Designing a minibinder against a Microbacteriaceae VOC family protein

This site asks a binder to cover exposed nonpolar side chains (target F46, M73, F87 and Y89) while accommodating the charges beside them (target R44, D77 and E90), which are costly to bury without partners. The target is a VOC family protein from Microbacteriaceae, and the starting minibinder meets it mainly through helices 1 and 3. Every structure and binding effect described here is computed, not measured.

Target sequence: MTHRRHRSDRPSPEGLDLCRQRCQGGSGGIAGQQEESTVFENSRAFPGVSTDDVAASKEFYADRLGLTVTDTMGGIDVELPGGAHLFVYEKPNHEPSSYTFLNFGVEDIDAAVDELRAAGVETKIYSDEDFPTDSRGIARGLGGGPDIAWFKDPSGNVLAVLADPGPDA

Starting binder: QDSFIERLRGEIWFAGLVEEYGEKSEELKKANKEFLSLNDEERLQFLRENYARLKEIFDELKKQ

In silico complex, binder last:
Amino acid sequence: MTHRRHRSDRPSPEGLDLCRQRCQGGSGGIAGQQEESTVFENSRAFPGVSTDDVAASKEFYADRLGLTVTDTMGGIDVELPGGAHLFVYEKPNHEPSSYTFLNFGVEDIDAAVDELRAAGVETKIYSDEDFPTDSRGIARGLGGGPDIAWFKDPSGNVLAVLADPGPDA
Amino acid sequence: QDSFIERLRGEIWFAGLVEEYGEKSEELKKANKEFLSLNDEERLQFLRENYARLKEIFDELKKQ
């Protein structure tokens, strides 16, 4: 398998530095490819995000969001609408970011937000001066954009639900 | 889930453990040295066989 070298199965990345660049990514490069192949043509991709509390994350994604969740080595597998499988993994020194890592497009954002709130998920309420939201946390089409509401998982990772007018929008 | 994805996910998890705690645990240093000498199929088997113990090390060190 010629691409093994690129997966950093090199024995000698020195003990504790070996993972700094490679922890999150597969490299491009695929054995047996034609000369005009793209870097990811034969790859298998999956999204990932870290957590500091796997049990709380499992409850959130399975019970509060109603997604299919399976235990896996290092964390949980969350089956997303559309077929992708999110890997939520425990990580030392997890630090959430302020950006939205996962967006759910829905046809009826009012119903979706009501269901989230009924499941105990708090939507963020912004003041009228920055991103004014209604009393349920929905920001309505500011400047022609989609209606949207933000929320967090138990480890502070930011998600959003937004109005999605359909596949060709 | 297939065994390729299981291995990659286990590697992501294990790499994070080694990066943060490898200097603090001789057992983890030894585990990582062995892991790096293995091919892909052997790595998956190593992770499956050792996960419970590595998880105990993770939990113990995380409390410090």

Each variant is made from, and compared with, the best design so far. Mutations are always in the binder.

Variant 1. Binder I5, in helix 1, rests against target F46. What would you expect I5->R to do to binding, if anything? Prediction: probably weaken it. The binder shifts, and R5 lies against target H85 instead. Giving up nonpolar contact with F46, with nothing else taking it over, is the likely cost.

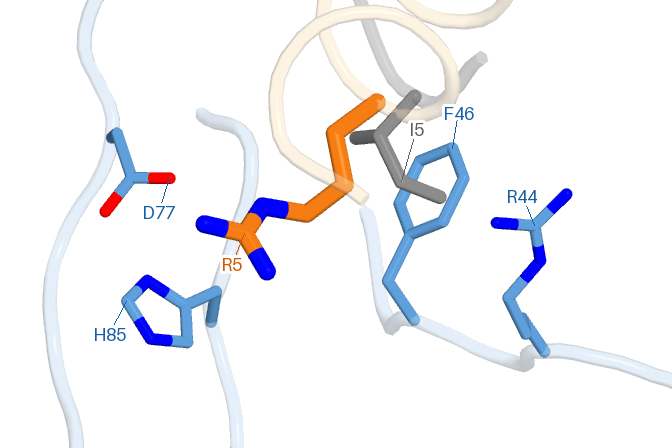
I5->R near target R44, F46, D77 and H85, with the old side chain gray, the new one orange and target residues blue. Only one of the repeated predictions is pictured each time, with dashes for its possible hydrogen bonds; the description keeps to bonds found in a majority of the models.

Variant 2. Binder V18, in helix 1, makes no lasting target contact. What is the net effect of V18->L on binding? Prediction: essentially none. Leucine also stays off the target, so its extra carbon seems to add nothing. V18 stays.

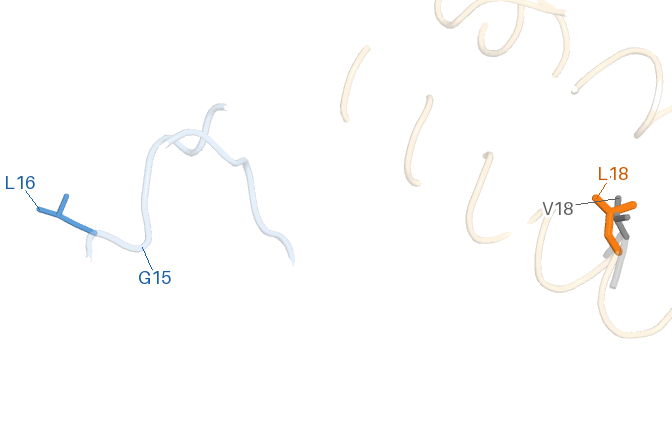
V18->L with target G15 and L16.

Variant 3. Binder R7, L36 and R43, one in each helix, have no consistent target partners. What do R7->F, L36->K and R43->L do to the strength of the complex? Prediction: they weaken it. The new residues find no partners either, but the binder moves and its K62 loses a hydrogen bond to the target D52 backbone. The effect is presumably indirect.

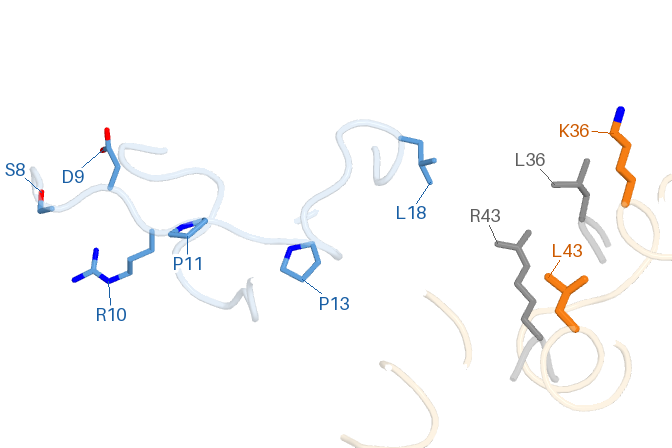
L36->K and R43->L with target S8, D9, R10, P11, P13 and L18.

Variant 4. Binder R9, in helix 1, lies against target F46 and F87, forms a salt bridge with D77 and hydrogen-bonds to the H85 backbone. How would you expect R9->Y to affect binding? Prediction: probably strengthen it. In a shifted pose, Y9 touches target F46, T72, D77 and F87 and hydrogen-bonds to D77, while binder E6 reaches target M73. Tyrosine plausibly suits this mixed surface by offering a ring to the aromatics and a hydroxyl to the acid. Y9 is carried forward.

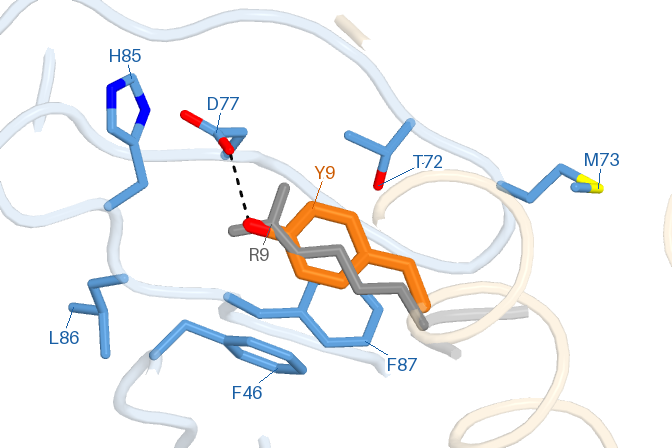
R9->Y with target F46, T72, D77, H85 and F87.

Variant 5. Binder E6 touches target M73, G10 grazes it, and K55 in helix 3 forms a salt bridge with target E90. What is the net effect of E6->Y, G10->V and K55->Y? Prediction: a large loss in binding. No reliable bound arrangement emerges. Crowding near M73 or removal of the salt bridge could be responsible.

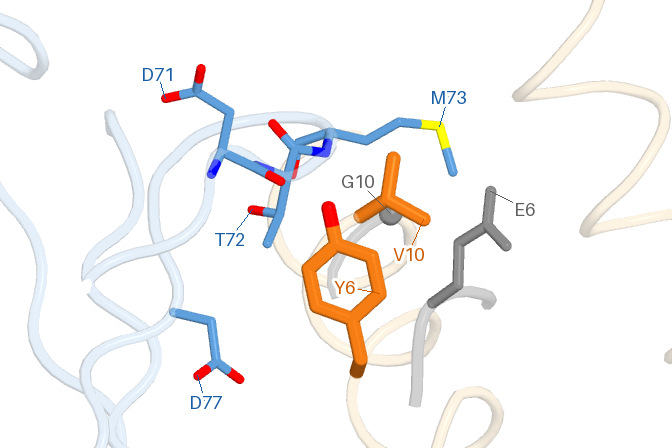
E6->Y and G10->V, laid onto the earlier pose, with target D71, T72, M73 and D77.

Variant 6. Binder K24, in helix 1, has no regular contact with the target. What does K24->Q do to the strength of the complex? Prediction: nothing notable. Glutamine makes no contact either, suggesting that this charge matters little. K24 stays.

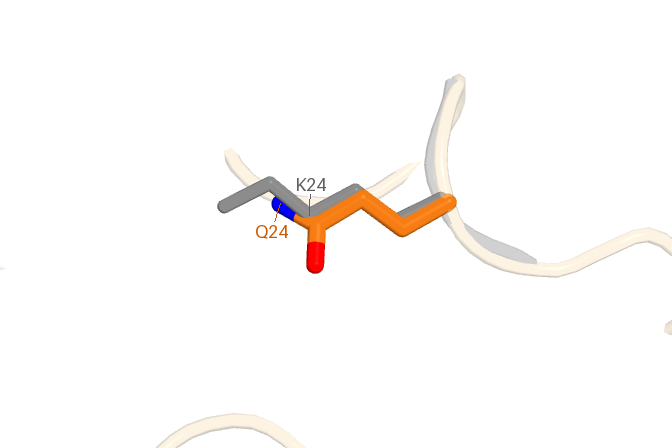
K24->Q, with the old binder laid onto the new pose and no target residue near enough to draw.

Variant 7. With Y9 in place, binder I5 still rests on target F46. What would you expect from I5->R now? Prediction: probably weaker binding. R5 touches target H85 and forms a salt bridge with D77, but that apparently fails to repay the lost F46 contact.

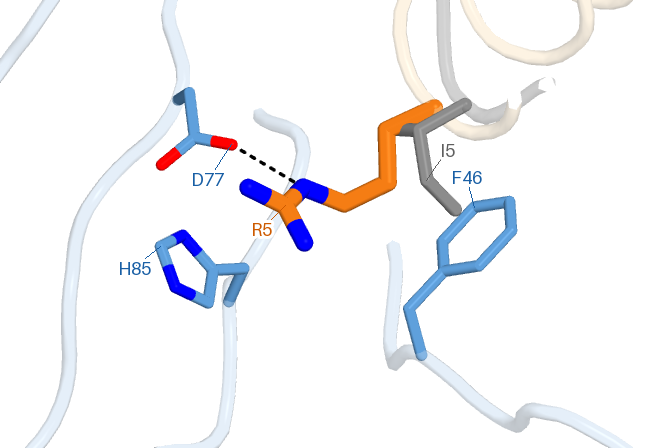
I5->R with target F46, D77 and H85.

Variant 8. Binder G10 grazes target M73, L47 in helix 3 lies against it, and R43 has no partner. What is the net effect of G10->A, R43->K and L47->F? Prediction: a net gain in binding. A10 and F47 both contact target M73, while K43 stays off the target. A methyl group and a ring may enclose the methionine more snugly, and alanine favors a helix, though the contributions cannot be separated. All three are carried forward.

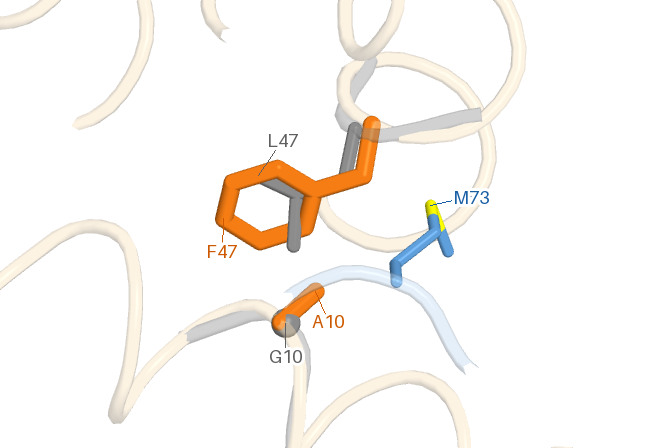
L47->F and G10->A around target M73, with the old binder laid onto the new pose.

Variant 9. Binder I12, in helix 1, sits against target F46, F87 and Y89, binder F47 touches target M73, and binder E11 has no partner. What do E11->K, I12->Y and F47->L do to the complex? Prediction: they weaken it greatly. No dependable pose is found. Since leucine served at position 47 before, an oversized Y12 is a reasonable suspect, though the charge reversal could also matter.

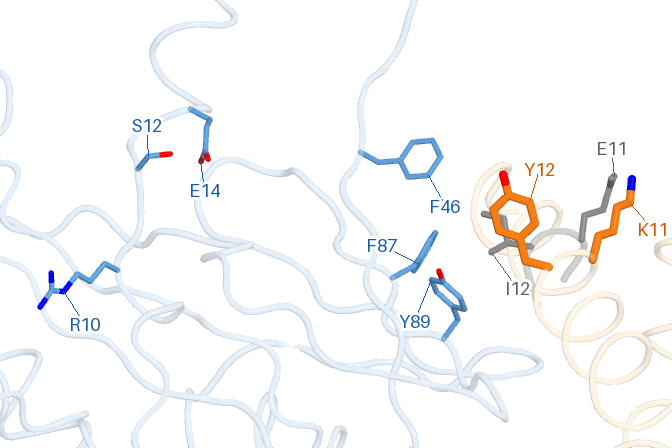
I12->Y and E11->K with target R10, S12, E14, F46, F87 and Y89.

Variant 10. Binder Q1, in the opening loop, has no partner, and G16 and L17 in helix 1 only brush target P92. How would you expect Q1->M, G16->H and L17->V to affect binding? Prediction: probably strengthen it. M1 reaches target T72, H16 lies against target Y89 and K91, and V17 still brushes P92. The added surface seems to outweigh two losses, binder W13's hydrogen bond to target E90 and binder F58's contact with target K91. All three mutations are kept, with the credit shared.

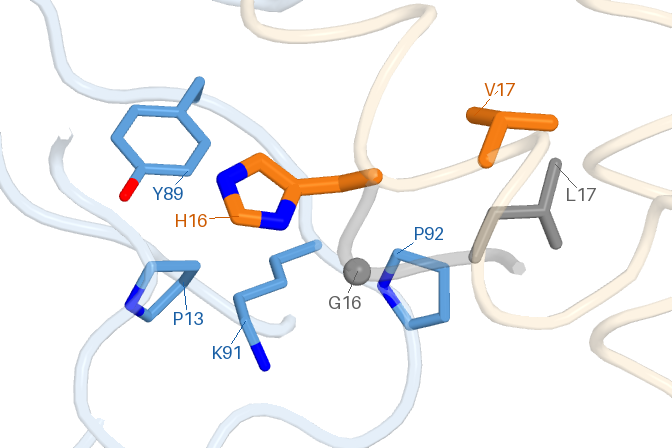
G16->H and L17->V with target P13, Y89, K91 and P92.

Variant 11. Binder H16 lies against target Y89 and K91. What is the net effect of H16->F? Prediction: a large loss in binding. The variant has no trustworthy pose. This spot may need histidine's smaller size or polar nitrogens, since a plain aromatic ring does not substitute.

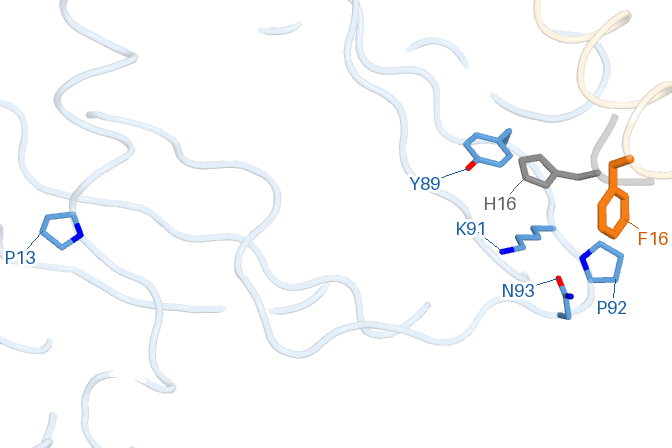
H16->F with target P13, Y89, K91, P92 and N93.

Variant 12. Binder I5 now touches target R44 and F46, A10 touches target M73, and K55 pairs with target E90. What do I5->P, A10->V and K55->R do to the complex? Prediction: they weaken it greatly. V10 keeps its contact, R55 keeps the salt bridge, and binder K62 adds another to E90. However, P5 leaves F46 and only grazes R44, which loses its salt bridge with binder D2. Proline may distort the start of helix 1.

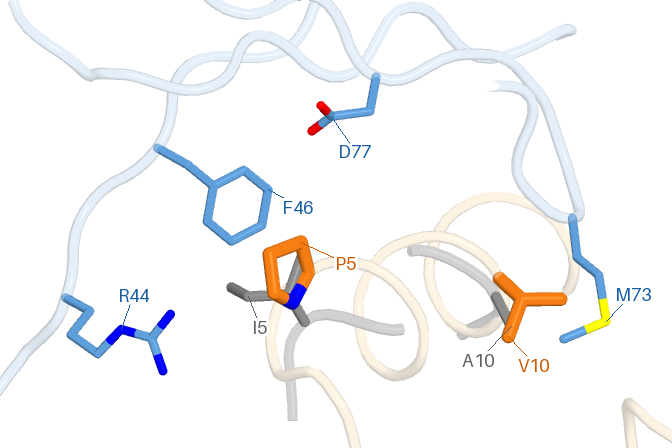
I5->P and A10->V with target R44, F46, M73 and D77.

Variant 13. Binder I5 rests on target R44 and F46. What would you expect I5->L to do to binding? Prediction: probably nothing. L5 touches target F46 and H85, and binder F4 also reaches F46, so the ring appears adequately covered either way. I5 stays.

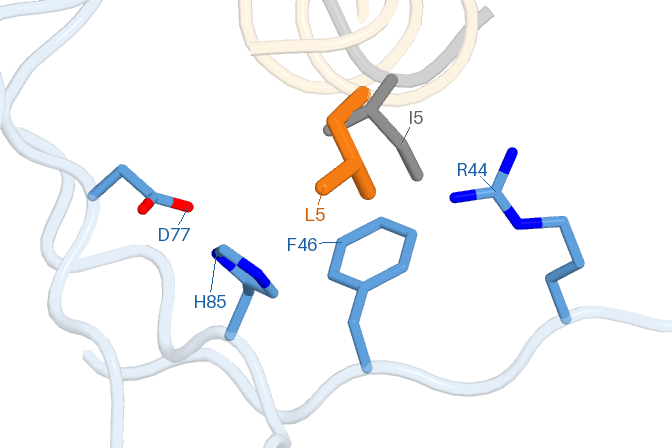
I5->L with target R44, F46, D77 and H85.

Variant 14. Binder I5 has the same partners, target R44 and F46. What is the net effect of I5->R in this design? Prediction: no real change in binding. In a shifted pose, R5 touches target H85 and pairs with D77 but sits near the like charge of R44. Binder F4 takes over contact with target F46, which may explain why arginine is tolerated this time. I5 stays.

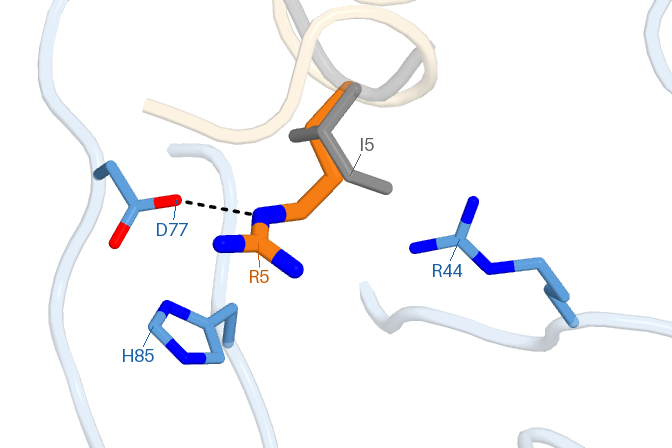
I5->R with target R44, D77 and H85, the old binder laid onto the new pose.

Variant 15. Binder Y9 touches target F46, T72 and F87 and hydrogen-bonds to D77. Binder I12 touches target F46, F87 and Y89, and Y51 in helix 3 lies on target M73 and G74, hydrogen-bonding to the G74 backbone. What do Y9->F, I12->Q and Y51->W do to the complex? Prediction: they weaken it greatly. Both hydrogen bonds vanish, F9 leaves T72 and Q12 leaves F46. Together these losses probably outweigh a new salt bridge between binder K62 and target E90.

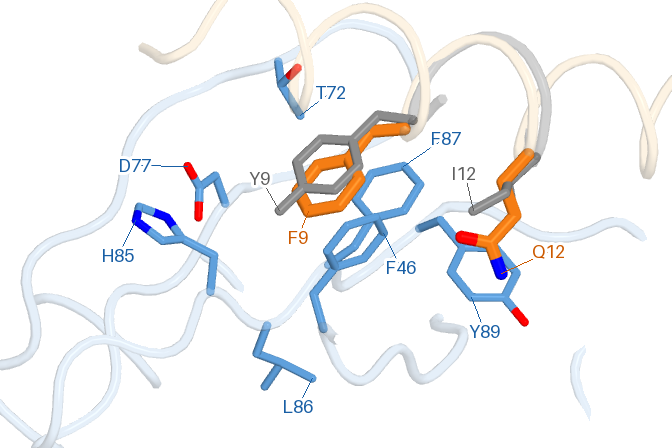
Y9->F and I12->Q with target F46, T72, D77, F87 and Y89.

Variant 16. Binder L8, in helix 1, touches target F46, Y9 spans target F46, T72, D77 and F87, and F47 meets target M73. How would you expect L8->N, Y9->M and F47->M to affect binding? Prediction: probably weaken it greatly. The binder shifts, N8 hardly reaches F46, and M9 loses T72 and D77, while M47 keeps M73. Binder K62 again pairs with target E90, but thinner cover on F46 and the missing hydrogen bond likely cost more.

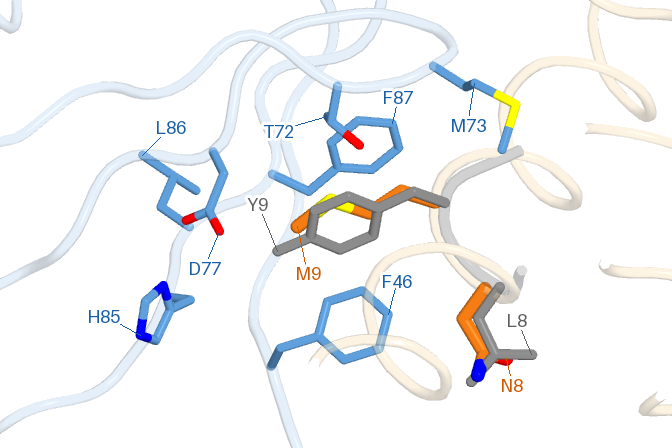
Y9->M and L8->N with target F46, T72, M73, D77 and F87.

Variant 17. Binder Y9 hydrogen-bonds to target D77 beside F46 and F87, K55 pairs with target E90, and binder D59 sits near that same acid. What is the net effect of Y9->W, K55->I and D59->E? Prediction: a large loss in binding. No credible pose results. Tryptophan may be too bulky, and removing the lysine may leave two acids repelling each other.

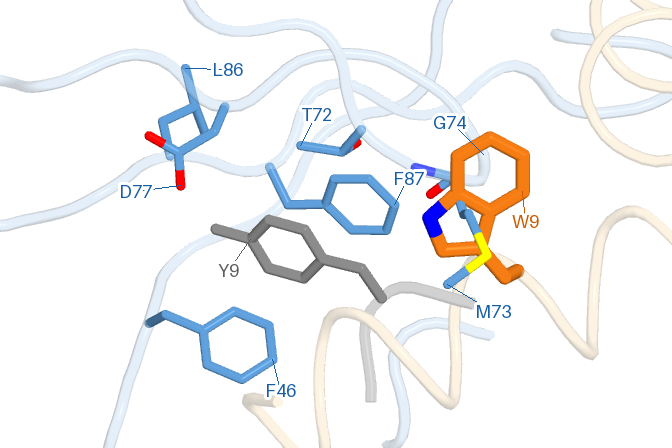
Y9->W, laid onto the earlier pose, with target F46, T72, M73, D77 and F87.

Variant 18. Binder D2 forms a salt bridge with target R44, I12 touches target F46, F87 and Y89, and F47 meets target M73. What do D2->N, I12->F and F47->Y do to the complex? Prediction: they weaken it greatly. Y47 keeps M73, but N2 only skims R44, F12 leaves F46, and binder M1 loses target T72. The lost charge pair and a poorer fit at position 12 may both contribute.

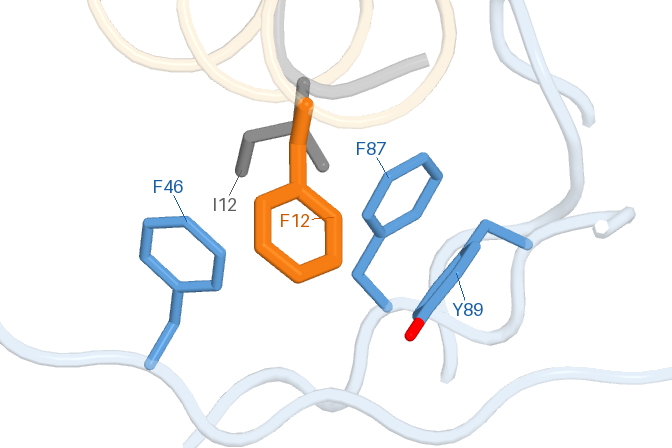
I12->F with target F46, F87 and Y89.

Variant 19. Binder L8 rests on target F46. What would you expect L8->D to do to binding? Prediction: probably weaken it greatly. No convincing pose is found. Aspartate likely replaces nonpolar contact with a charge that is costly to bury against the ring.

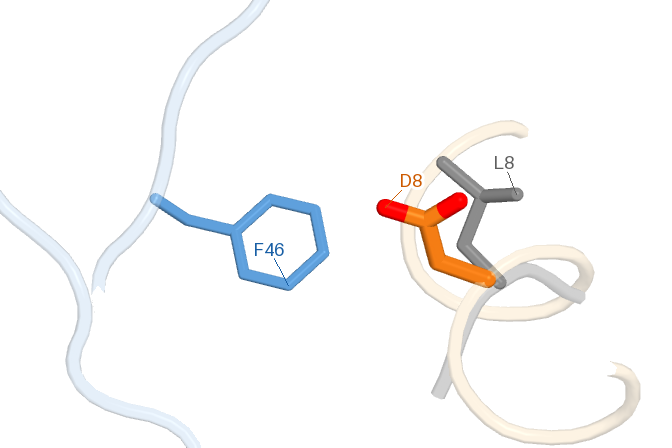
L8->D, laid onto the earlier pose, with target F46.

The best design overall is variant 10, carrying Q1->M, R9->Y, G10->A, G16->H, L17->V, R43->K and L47->F. It is predicted to bind far better than the start, with a confidently modelled interface.

Final binder: MDSFIERLYAEIWFAHVVEEYGEKSEELKKANKEFLSLNDEEKLQFFRENYARLKEIFDELKKQ

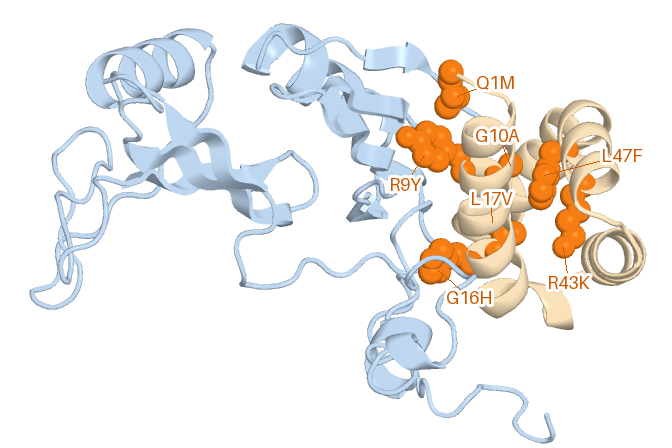
The final complex, with the target pale blue, the binder pale orange and side chains that differ from the start as orange spheres.

The predictions favor nonpolar cover over target F46, F87 and Y89, supplied by isoleucine or leucine at binder position 5, leucine at 8 and isoleucine at 12. They favor tyrosine at 9, which joins that cover while hydrogen-bonding to target D77, and histidine at 16 beside target Y89 and K91. Around target M73, the favored combination is a small alanine at 10, phenylalanine at 47 and tyrosine at 51. The best design also keeps salt bridges from binder D2 to target R44 and from binder K55 to target E90, although neither is tested alone. Binder W13, E20, Y21 and F58, never mutated, line the edge around target E90 to N93.

The clearest things to avoid, according to the predictions, are aspartate at 8 and phenylalanine at 16, while arginine at 5 is neutral at best. Proline at 5, valine at 10, replacements for I12 or Y9, and an uncharged residue at 55 all appear in variants predicted to bind far worse, but only alongside other mutations, so those warnings are less certain.